Designing an antibody Fv against a sucrose transporter component

The binder covers a patch of helices and adjoining loops on the sucrose-specific IIC component of the PTS system from Erwiniaceae, a surface that mixes small nonpolar side chains with glutamines and charged residues. Every structure and outcome here is a computed prediction, with no measured affinity behind it.

Target sequence: MEHQRLATAVLAALGGADNLATLRYCASRVRIRLHDSAQLDRQLIEQQPSVRALLEVTVAPQLTELQLVMGPGQARPLYQALVELVGKK

Starting design: VH: QVQLQQPGAELVKPGASVKLSCKASGYISPFDFMHWVKQRPGRGLEWIGRIFPYLGEAAYNEKFKSKATLTVDKPSSTAYMALSSLTSADSAVYYCAREIISRGNKNIYWGQGTTLTVSS VL: QAVVTQESALTTSPGETVTLTCRSSTGAVTNGHNTNWVQEKPDHLFTGLIGGTSNRLPGVPARFSGSLIGDKAALTITGGQTEDEAIYFCALIYNGALVFGGGTKLTVL

Co-folded model of the target and the binder:
Amino acid sequence: MEHQRLATAVLAALGGADNLATLRYCASRVRIRLHDSAQLDRQLIEQQPSVRALLEVTVAPQLTELQLVMGPGQARPLYQALVELVGKK
Amino acid sequence: QVQLQQPGAELVKPGASVKLSCKASGYISPFDFMHWVKQRPGRGLEWIGRIFPYLGEAAYNEKFKSKATLTVDKPSSTAYMALSSLTSADSAVYYCAREIISRGNKNIYWGQGTTLTVSS
Amino acid sequence: QAVVTQESALTTSPGETVTLTCRSSTGAVTNGHNTNWVQEKPDHLFTGLIGGTSNRLPGVPARFSGSLIGDKAALTITGGQTEDEAIYFCALIYNGALVFGGGTKLTVL
């Protein structure tokens, strides 16, 4: 429930499911690539207490990845909630 | 499609506060945003702020941060903007505008506006 | 800090095609800015025309179209009508905010 509320806010801030190019996670981060970064509402994500930081990381020339830094054990539940929301129509 | 209902006019005295309402009906989604916009003659349109109704979390234009407070009542699908310490500079038409995502596009639907008059 | 610029006024005639533009100080306008066009008629009657750069909103006449032309967003009215005399604002959705142009007064003579 709390991860669903957070995932809904994150997805809204990213410009919706159609703007998501890739969605991954690692131990402490949810890693996101957008089709169009202009749609990002940074403040909505940064207002979420569970998100410790929102980083823009250059992972290759001309390729920027958004990374949501999560608390211990919190990256996977957020990732799973996002996958579930993206799979709904 | 969404429809937004605003009262047509409000008359208030300087120094008072007012709470303007915007009731949404029709299509509504948890991914929507509600924006508030000020229009004065000769000054164009000014973005006041937006609220994310799903969580009730707001962001503001810095110019309006000490003037406006945005809230929502989720059961009634009604957004509110409270304006404080009113002066004649606050006399304007105030619109609510709902941002809706449809097929990857962000589409804005407008209320009909509330004319606020701040007069002695 | 983006400044959005529109023509202050344009004149057209019934049946003619006119194009209004919307430029951003921060660079090219892209589909990601989701340009919206809104029509204002007397007495402060706002009607949304275009969202998402080119998406005609429900009930909007087919003569209105949105596009990107070069670095600008554009609203094209093909075969303008006398009732199209109005003020037209563009809005970019930018970092969660709406950034408005100054409005174009379209006169139809």
């Amino acid at each position: 429930m709390e991860h669903q509320r957070l995932a809904t806010a994150v997805l809204a801030a990213l410009g919706g499911a159609d703007n998501l190019a890739t969605l991954r996670y690692c131990a402490s981060r949810v890693r996101i690539r957008l089709h169009d970064s202009a749609q990002l509402d940074r403040q909505l994500i940064e207002q979420q207490p569970s998100v410790r930081a929102l980083l823009e990381v250059t992972v290759a020339p001309q390729l920027t990845e958004l990374q949501l830094v999560m608390g211990p054990g919190q990256a996977r539940p957020l990732y799973q909630a996002l996958v579930e929301l993206v799979g709904k129509k | 499609q969404v429809q937004l209902q605003q009262p047509g006019a409000e008359l208030v005295k300087p120094g008072a506060s007012v709470k303007l309402s915007c009731k949404a009906s029709g299509y509504i989604s948890p991914f929507d945003f509600m924006h508030w916009v000020k229009q004065r003659p000769g000054r164009g349109l000014e973005w006041i702020g937006r609220i994310f109704p799903y969580l009730g979390e707001a962001a503001y234009n810095e110019k309006f941060k000490s003037k406006a407070t945005l809230t929502v009542d989720k059961p009634s699908s009604t957004a509110y903007m409270a304006l404080s310490s009113l002066t004649s500079a606050d006399s304007a038409v105030y619109y609510c505008a709902r941002e809706i995502i449809s097929r990857g596009n962000k589409n804005i639907y407008w209320g009909q506006g509330t004319t606020l008059t701040v007069s002695s | 800090q983006a400044v959005v610029t529109q023509e202050s006024a344009l004149t057209t005639s019934p049946g003619e095609t006119v194009t209004l533009t919307c430029r951003s100080s921060t660079g090219a306008v892209t589909n990601g800015h989701n340009t919206n066009w809104v029509q204002e008629k007397p007495d402060h009657l706002f009607t949304g025309l275009i969202g998402g750069t080119s998406n005609r909103l429900p009930g909007v006449p087919a003569r209105f179209s949105g596009s990107l032309i070069g670095d600008k967003a554009a609203l094209t009215i093909t075969g303008g009508q006398t009732e199209d005399e109005a003020i037209y604002f563009c809005a970019l959705i930018y970092n969660g905010a709406l950034v408005f142009g100054g409005g174009t007064k379209l006169t139809v003579l």

H: and L: mark the binder's heavy and light chains, each numbered sequentially, and residues without a prefix belong to the target. Each candidate is made from, and compared with, the current lead, initially the starting design.

Problem: H:K106, in CDR-H3, hydrogen-bonds to the backbone of Q39. What does H:K106R do?

Solution: Predicted binding is essentially unchanged, and lysine stays. Arginine bonds to Q39 and the A12 backbone, and its loop gains contacts, yet these bring no net benefit.

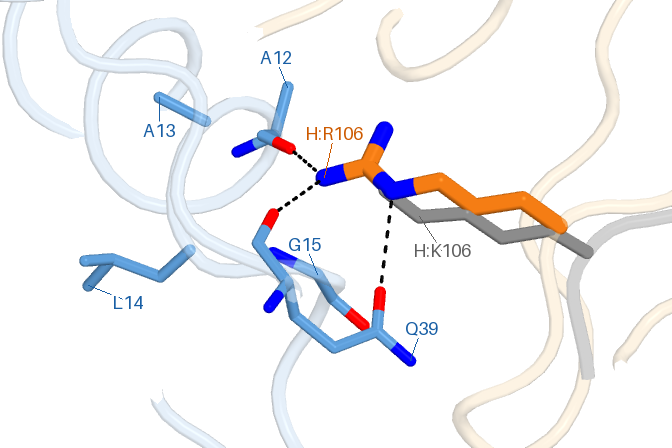
H:K106R near A12, G15 and Q39, with the old side chain gray, the new one orange and target residues blue. Here and below, any dashes link polar atoms that lie close in one sampled model; the text counts only contacts that most of the models share.

Problem: H:F33, in CDR-H1, rests against A12 and L44. How does H:F33L fare?

Solution: Predicted affinity falls sharply. Leucine loses both contacts and only grazes D41, suggesting that it is too small to bridge the two helices.

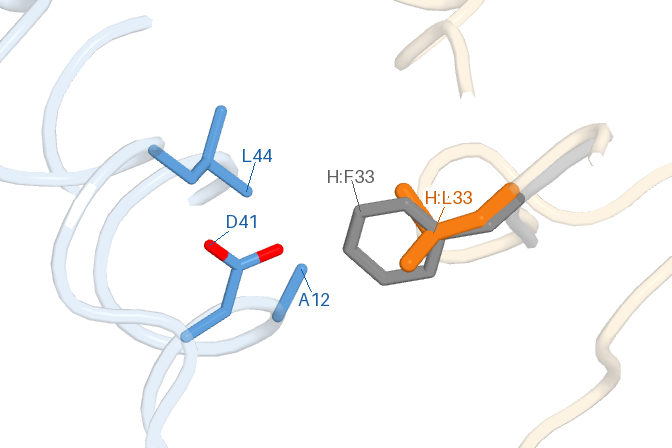
H:F33L with A12, D41 and L44.

Problem: H:L55, in CDR-H2, brushes R5, A9 and Q48. What follows from H:L55D?

Solution: The mutation is predicted to be severely damaging, and no reliable complex emerges. Aspartate could in principle pair with R5, but shielding a charge from water beside A9 may cost more.

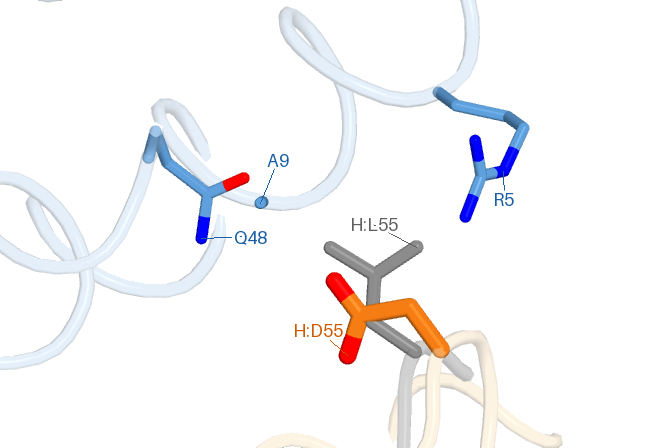
H:L55D overlaid on the earlier design's pose, near R5, A9 and Q48.

Problem: H:R103, in CDR-H3, lightly contacts D18, while L:N95, in CDR-L3, hydrogen-bonds to the R42 backbone. What is the effect of H:R103F + L:N95G?

Solution: Predicted binding is improved, and this candidate becomes the current lead. H:F103 remains marginal to D18, while L:G95 forms a backbone-to-backbone hydrogen bond with A38. Glycine may let the loop settle closer, though neither mutation can be credited alone.

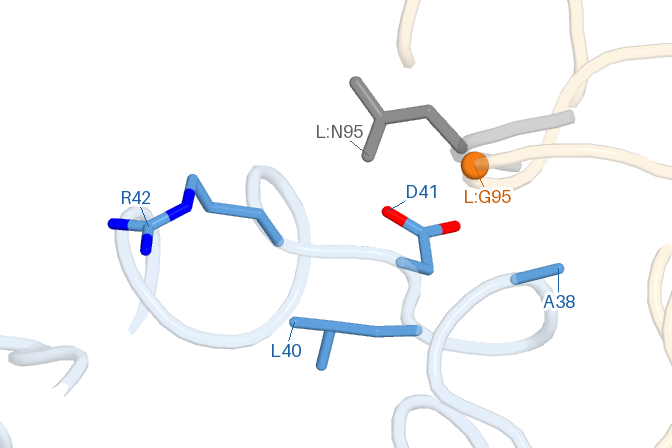
L:N95G with A38, L40, D41 and R42.

Problem: H:I101, in CDR-H3, skims G15 and G16. Does H:I101L change anything?

Solution: Predicted affinity rises, and the mutation is carried forward. Leucine's own contacts are just as faint, but L:T30 gains a hydrogen bond to D36 and L:H33 meets A38. The benefit may be indirect, through how the Fv sits.

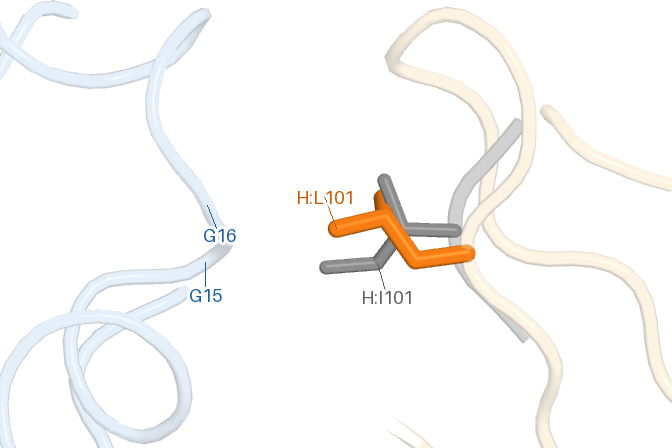
H:I101L beside G15 and G16.

Problem: H:K106 now only grazes G15 and Q39, and L:G96, in CDR-L3, just reaches L40 and D41. How does H:K106R + L:G96L compare?

Solution: The pair is strongly disfavored by the calculation and yields no dependable pose. Since arginine was tolerated earlier, crowding by leucine is the likelier cause, although this candidate does not isolate it.

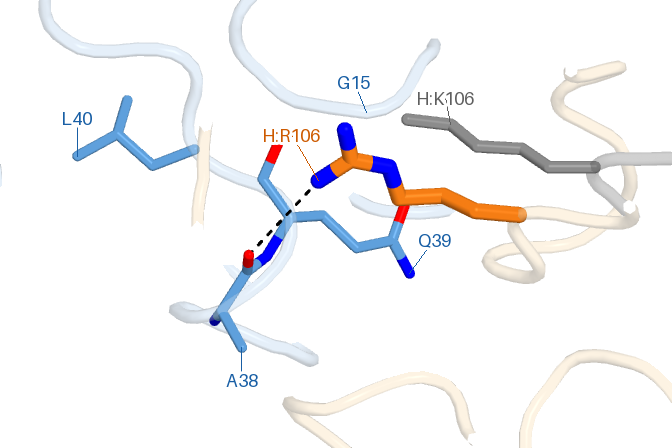
H:K106R with G15, A38, Q39 and L40.

Problem: With L:G96 still at the edge of L40 and D41, what does L:G96D do alone?

Solution: It is predicted to weaken binding greatly, leaving the binder's placement uncertain. Aspartate adds bulk and a negative charge near D41, and both plausibly hurt.

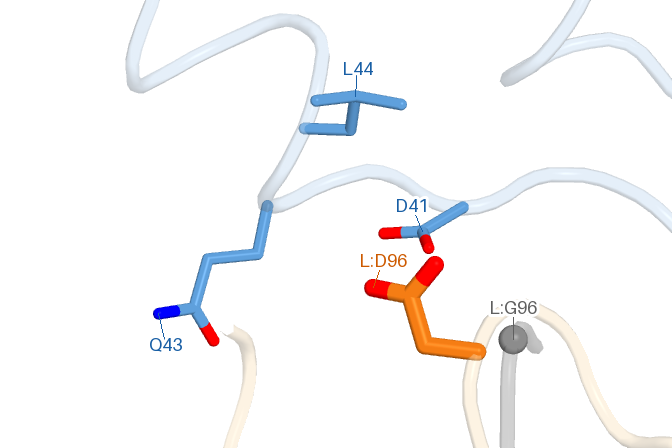
L:G96D overlaid on the earlier design's pose, near D41, Q43 and L44.

Problem: H:R50, in CDR-H2, forms a salt bridge with D41. What happens with H:R50S?

Solution: Predicted binding is drastically reduced, and the complex cannot be modelled with confidence. Short, neutral serine cannot replace the charge pair, which probably anchors the interface.

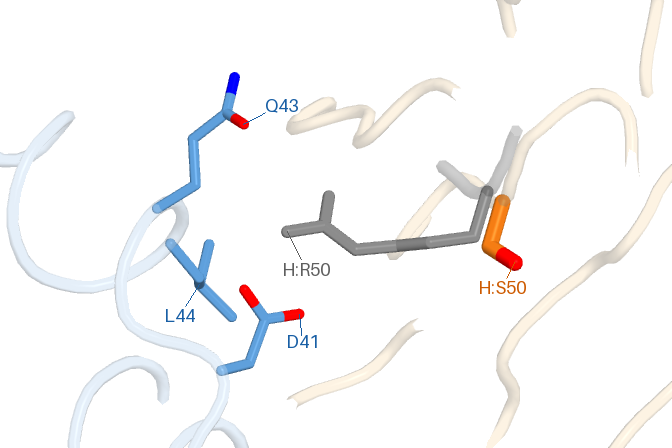
H:R50S overlaid on the earlier design's pose, near D41, Q43 and L44.

Problem: H:E57, in CDR-H2, lies against Q47 and hydrogen-bonds to Q48. How does H:E57M fare?

Solution: The mutation is predicted to be advantageous and joins the current lead. Methionine gives up the hydrogen bond but lies across L44, Q47 and Q48. Its flexible nonpolar chain probably suits the leucine and the glutamines' methylene groups better than a carboxylate does.

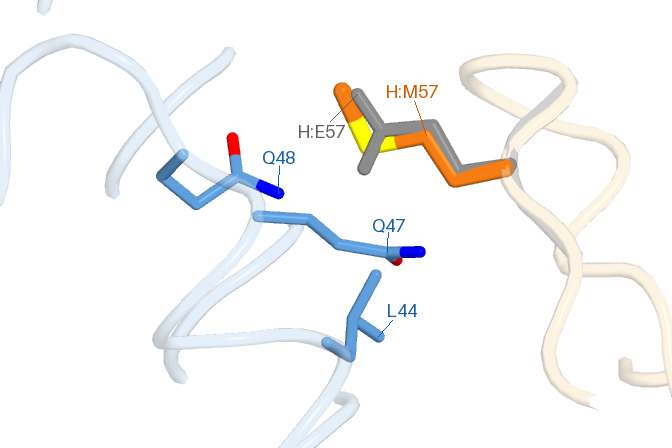
H:E57M with L44, Q47 and Q48.

Problem: H:L55 retains its light contact with R5, A9 and Q48. What comes of H:L55Y?

Solution: Predicted affinity falls steeply, with no trustworthy binding arrangement. The ring may be too bulky here. With aspartate also disfavored, the site appears to prefer a moderately sized nonpolar residue.

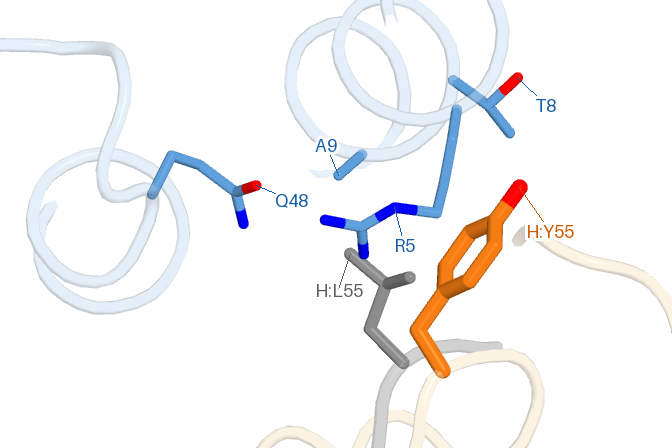
H:L55Y with R5, T8, A9 and Q48.

Problem: H:M57 covers L44, Q47 and Q48, and neighboring H:A58 hydrogen-bonds to Q47 through its backbone. What does H:M57T + H:A58Y do?

Solution: Predicted binding is reduced. The backbone bond survives, but threonine only skims L44 and Q47. Although H:L55 gains contact with A9, H:F31 loses T8, H:F33 loses A12 and H:A59 loses Q43. Threonine's short reach may contribute, but tyrosine could share the blame.

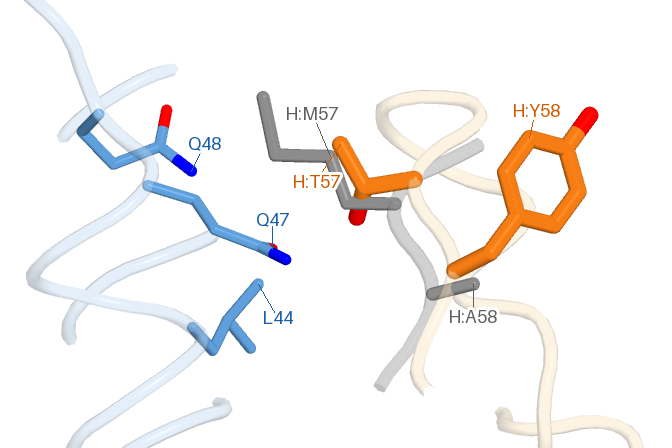
H:M57T + H:A58Y with L44, Q47 and Q48.

Problem: H:K106 sits at the fringe of G15 and Q39. What is the effect of H:K106Q?

Solution: The calculation strongly disfavors it. Glutamine keeps only a faint contact with G15, and L:Y94 loses its contact with A38, though H:P30 gains one with T8. Because arginine could stand in for lysine in the starting design, positive charge or length may matter more than the sparse contacts suggest.

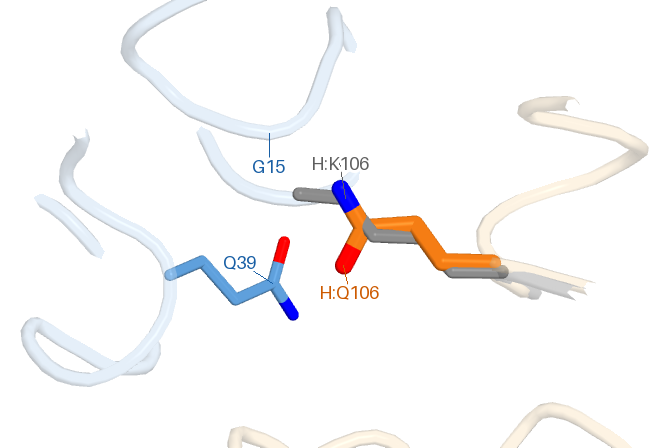
H:K106Q beside G15 and Q39.

Problem: H:A59, in CDR-H2, sits against Q43. How does H:A59Y compare?

Solution: It is predicted to weaken binding. Tyrosine spreads over Q43, L44 and Q47, and H:L55 meets A9, but H:M57 loses L44 and Q48 while H:F33 loses A12. The ring seems to displace its neighbors' useful contacts.

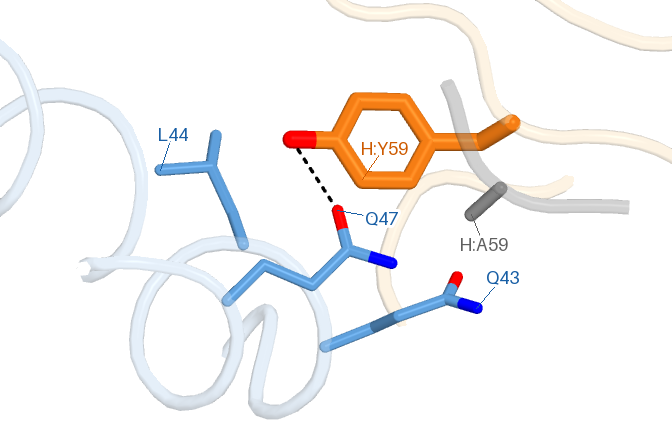
H:A59Y with Q43, L44 and Q47.

Problem: H:A58 bonds to Q47 through its backbone. What follows from H:A58G?

Solution: The mutation is predicted to be tolerated, with no clear gain, so alanine stays. Glycine makes the same bond, suggesting that the methyl group contributes little.

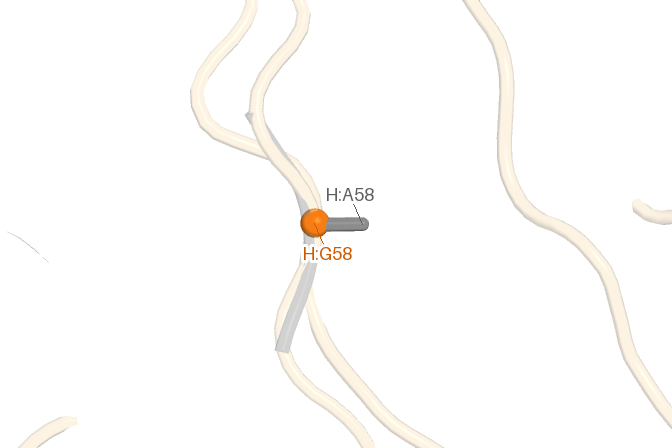
H:A58G, with no target residue close enough to be drawn.

Problem: L:G96 makes only glancing contact with L40 and D41. What does L:G96S do?

Solution: Predicted affinity falls. Serine presses against D41, and L:Y94 loses A38. Every candidate with a side chain here fares worse, so the loop probably needs glycine's small size or backbone freedom.

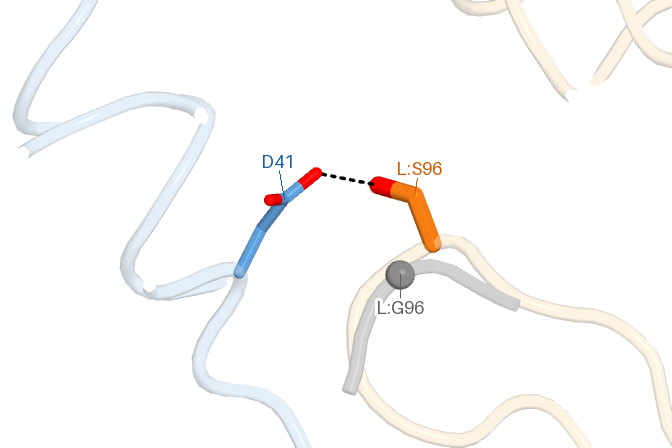
L:G96S beside D41.

Problem: L:G32, in CDR-L1, makes a backbone hydrogen bond to D36. How does L:G32R fare?

Solution: Predicted binding is reduced. Arginine contacts H35, D36 and Q39 and bonds to the D18 backbone, while its own backbone bonds to Q39. However, H:G104 loses its bond to D18 and L:H33 loses A38, so the new contacts apparently fail to repay the disruption.

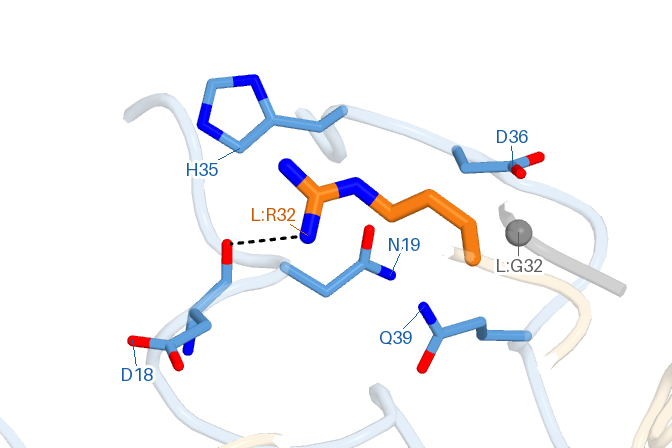
L:G32R with D18, N19, H35, D36 and Q39.

Problem: H:F52, in CDR-H2, nestles against A9, A12 and L44, and H:L55 borders R5, A9 and Q48. What happens with H:F52W + H:L55K?

Solution: The pair is predicted to be highly damaging, and no convincing complex forms. Tryptophan may overfill the site, and lysine brings a like charge toward R5. Either could be responsible.

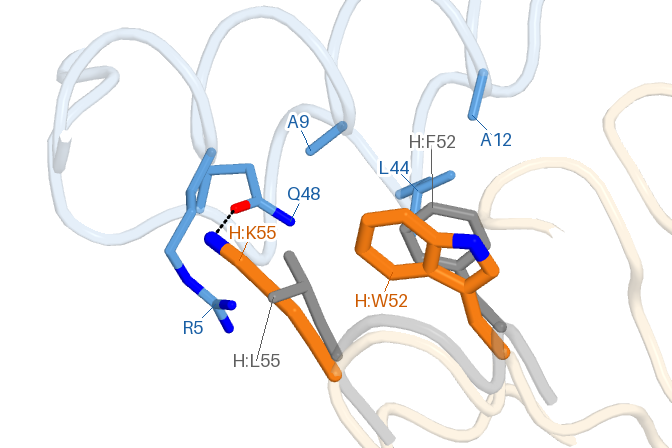
H:F52W + H:L55K with R5, A9, A12, L44 and Q48.

Problem: H:F33 spans A12 and L44. What is the effect of H:F33H?

Solution: Predicted affinity falls sharply. Histidine only brushes those residues, while H:A59 loses Q43 and L:Y94 loses A38. Together with the leucine result, this suggests a need for a ring that is both large and nonpolar.

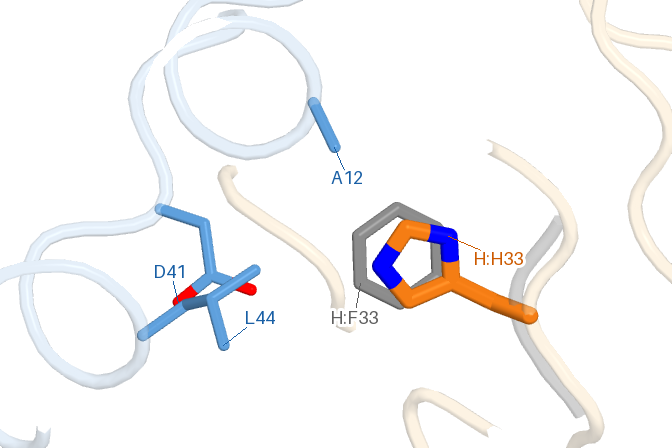
H:F33H with A12, D41 and L44.

The best design overall carries H:E57M + H:I101L + H:R103F + L:N95G. Its predicted binding is greatly improved over the start, and its interface is modelled with confidence.

Final design: VH: QVQLQQPGAELVKPGASVKLSCKASGYISPFDFMHWVKQRPGRGLEWIGRIFPYLGMAAYNEKFKSKATLTVDKPSSTAYMALSSLTSADSAVYYCAREILSFGNKNIYWGQGTTLTVSS VL: QAVVTQESALTTSPGETVTLTCRSSTGAVTNGHNTNWVQEKPDHLFTGLIGGTSNRLPGVPARFSGSLIGDKAALTITGGQTEDEAIYFCALIYGGALVFGGGTKLTVL

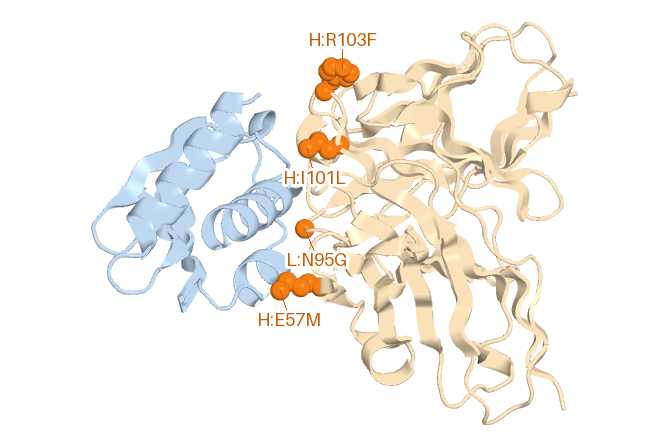
The whole final complex, with the target pale blue, the binder pale orange and side chains that differ from the start as orange spheres.

The predictions favor an aromatic core over the target's helices: H:F31 on T8, L11 and A12, H:F33 and H:F52 across A12 and L44, and H:Y54 on R5 and T8. Beside it, they favor H:R50 paired with D41 and a long nonpolar side chain at H:57 covering L44, Q47 and Q48. Leucine is preferred at H:55 and H:101, and a long positive residue at H:106, despite their light contacts.

Around this core, backbone hydrogen bonds join H:A58 to Q47, H:G104 to D18, L:G32 to D36 and L:G95 to A38, supported by L:T30 at D36 and by L:H33 and L:Y94 at A38. The predictions favor keeping L:G32, L:G96 and H:A59 small. They disfavor shrinking H:F33 or making it polar, removing the charge at H:50 or H:106, placing aspartate at H:55 or L:96, and adding bulk whose new contacts displace existing ones.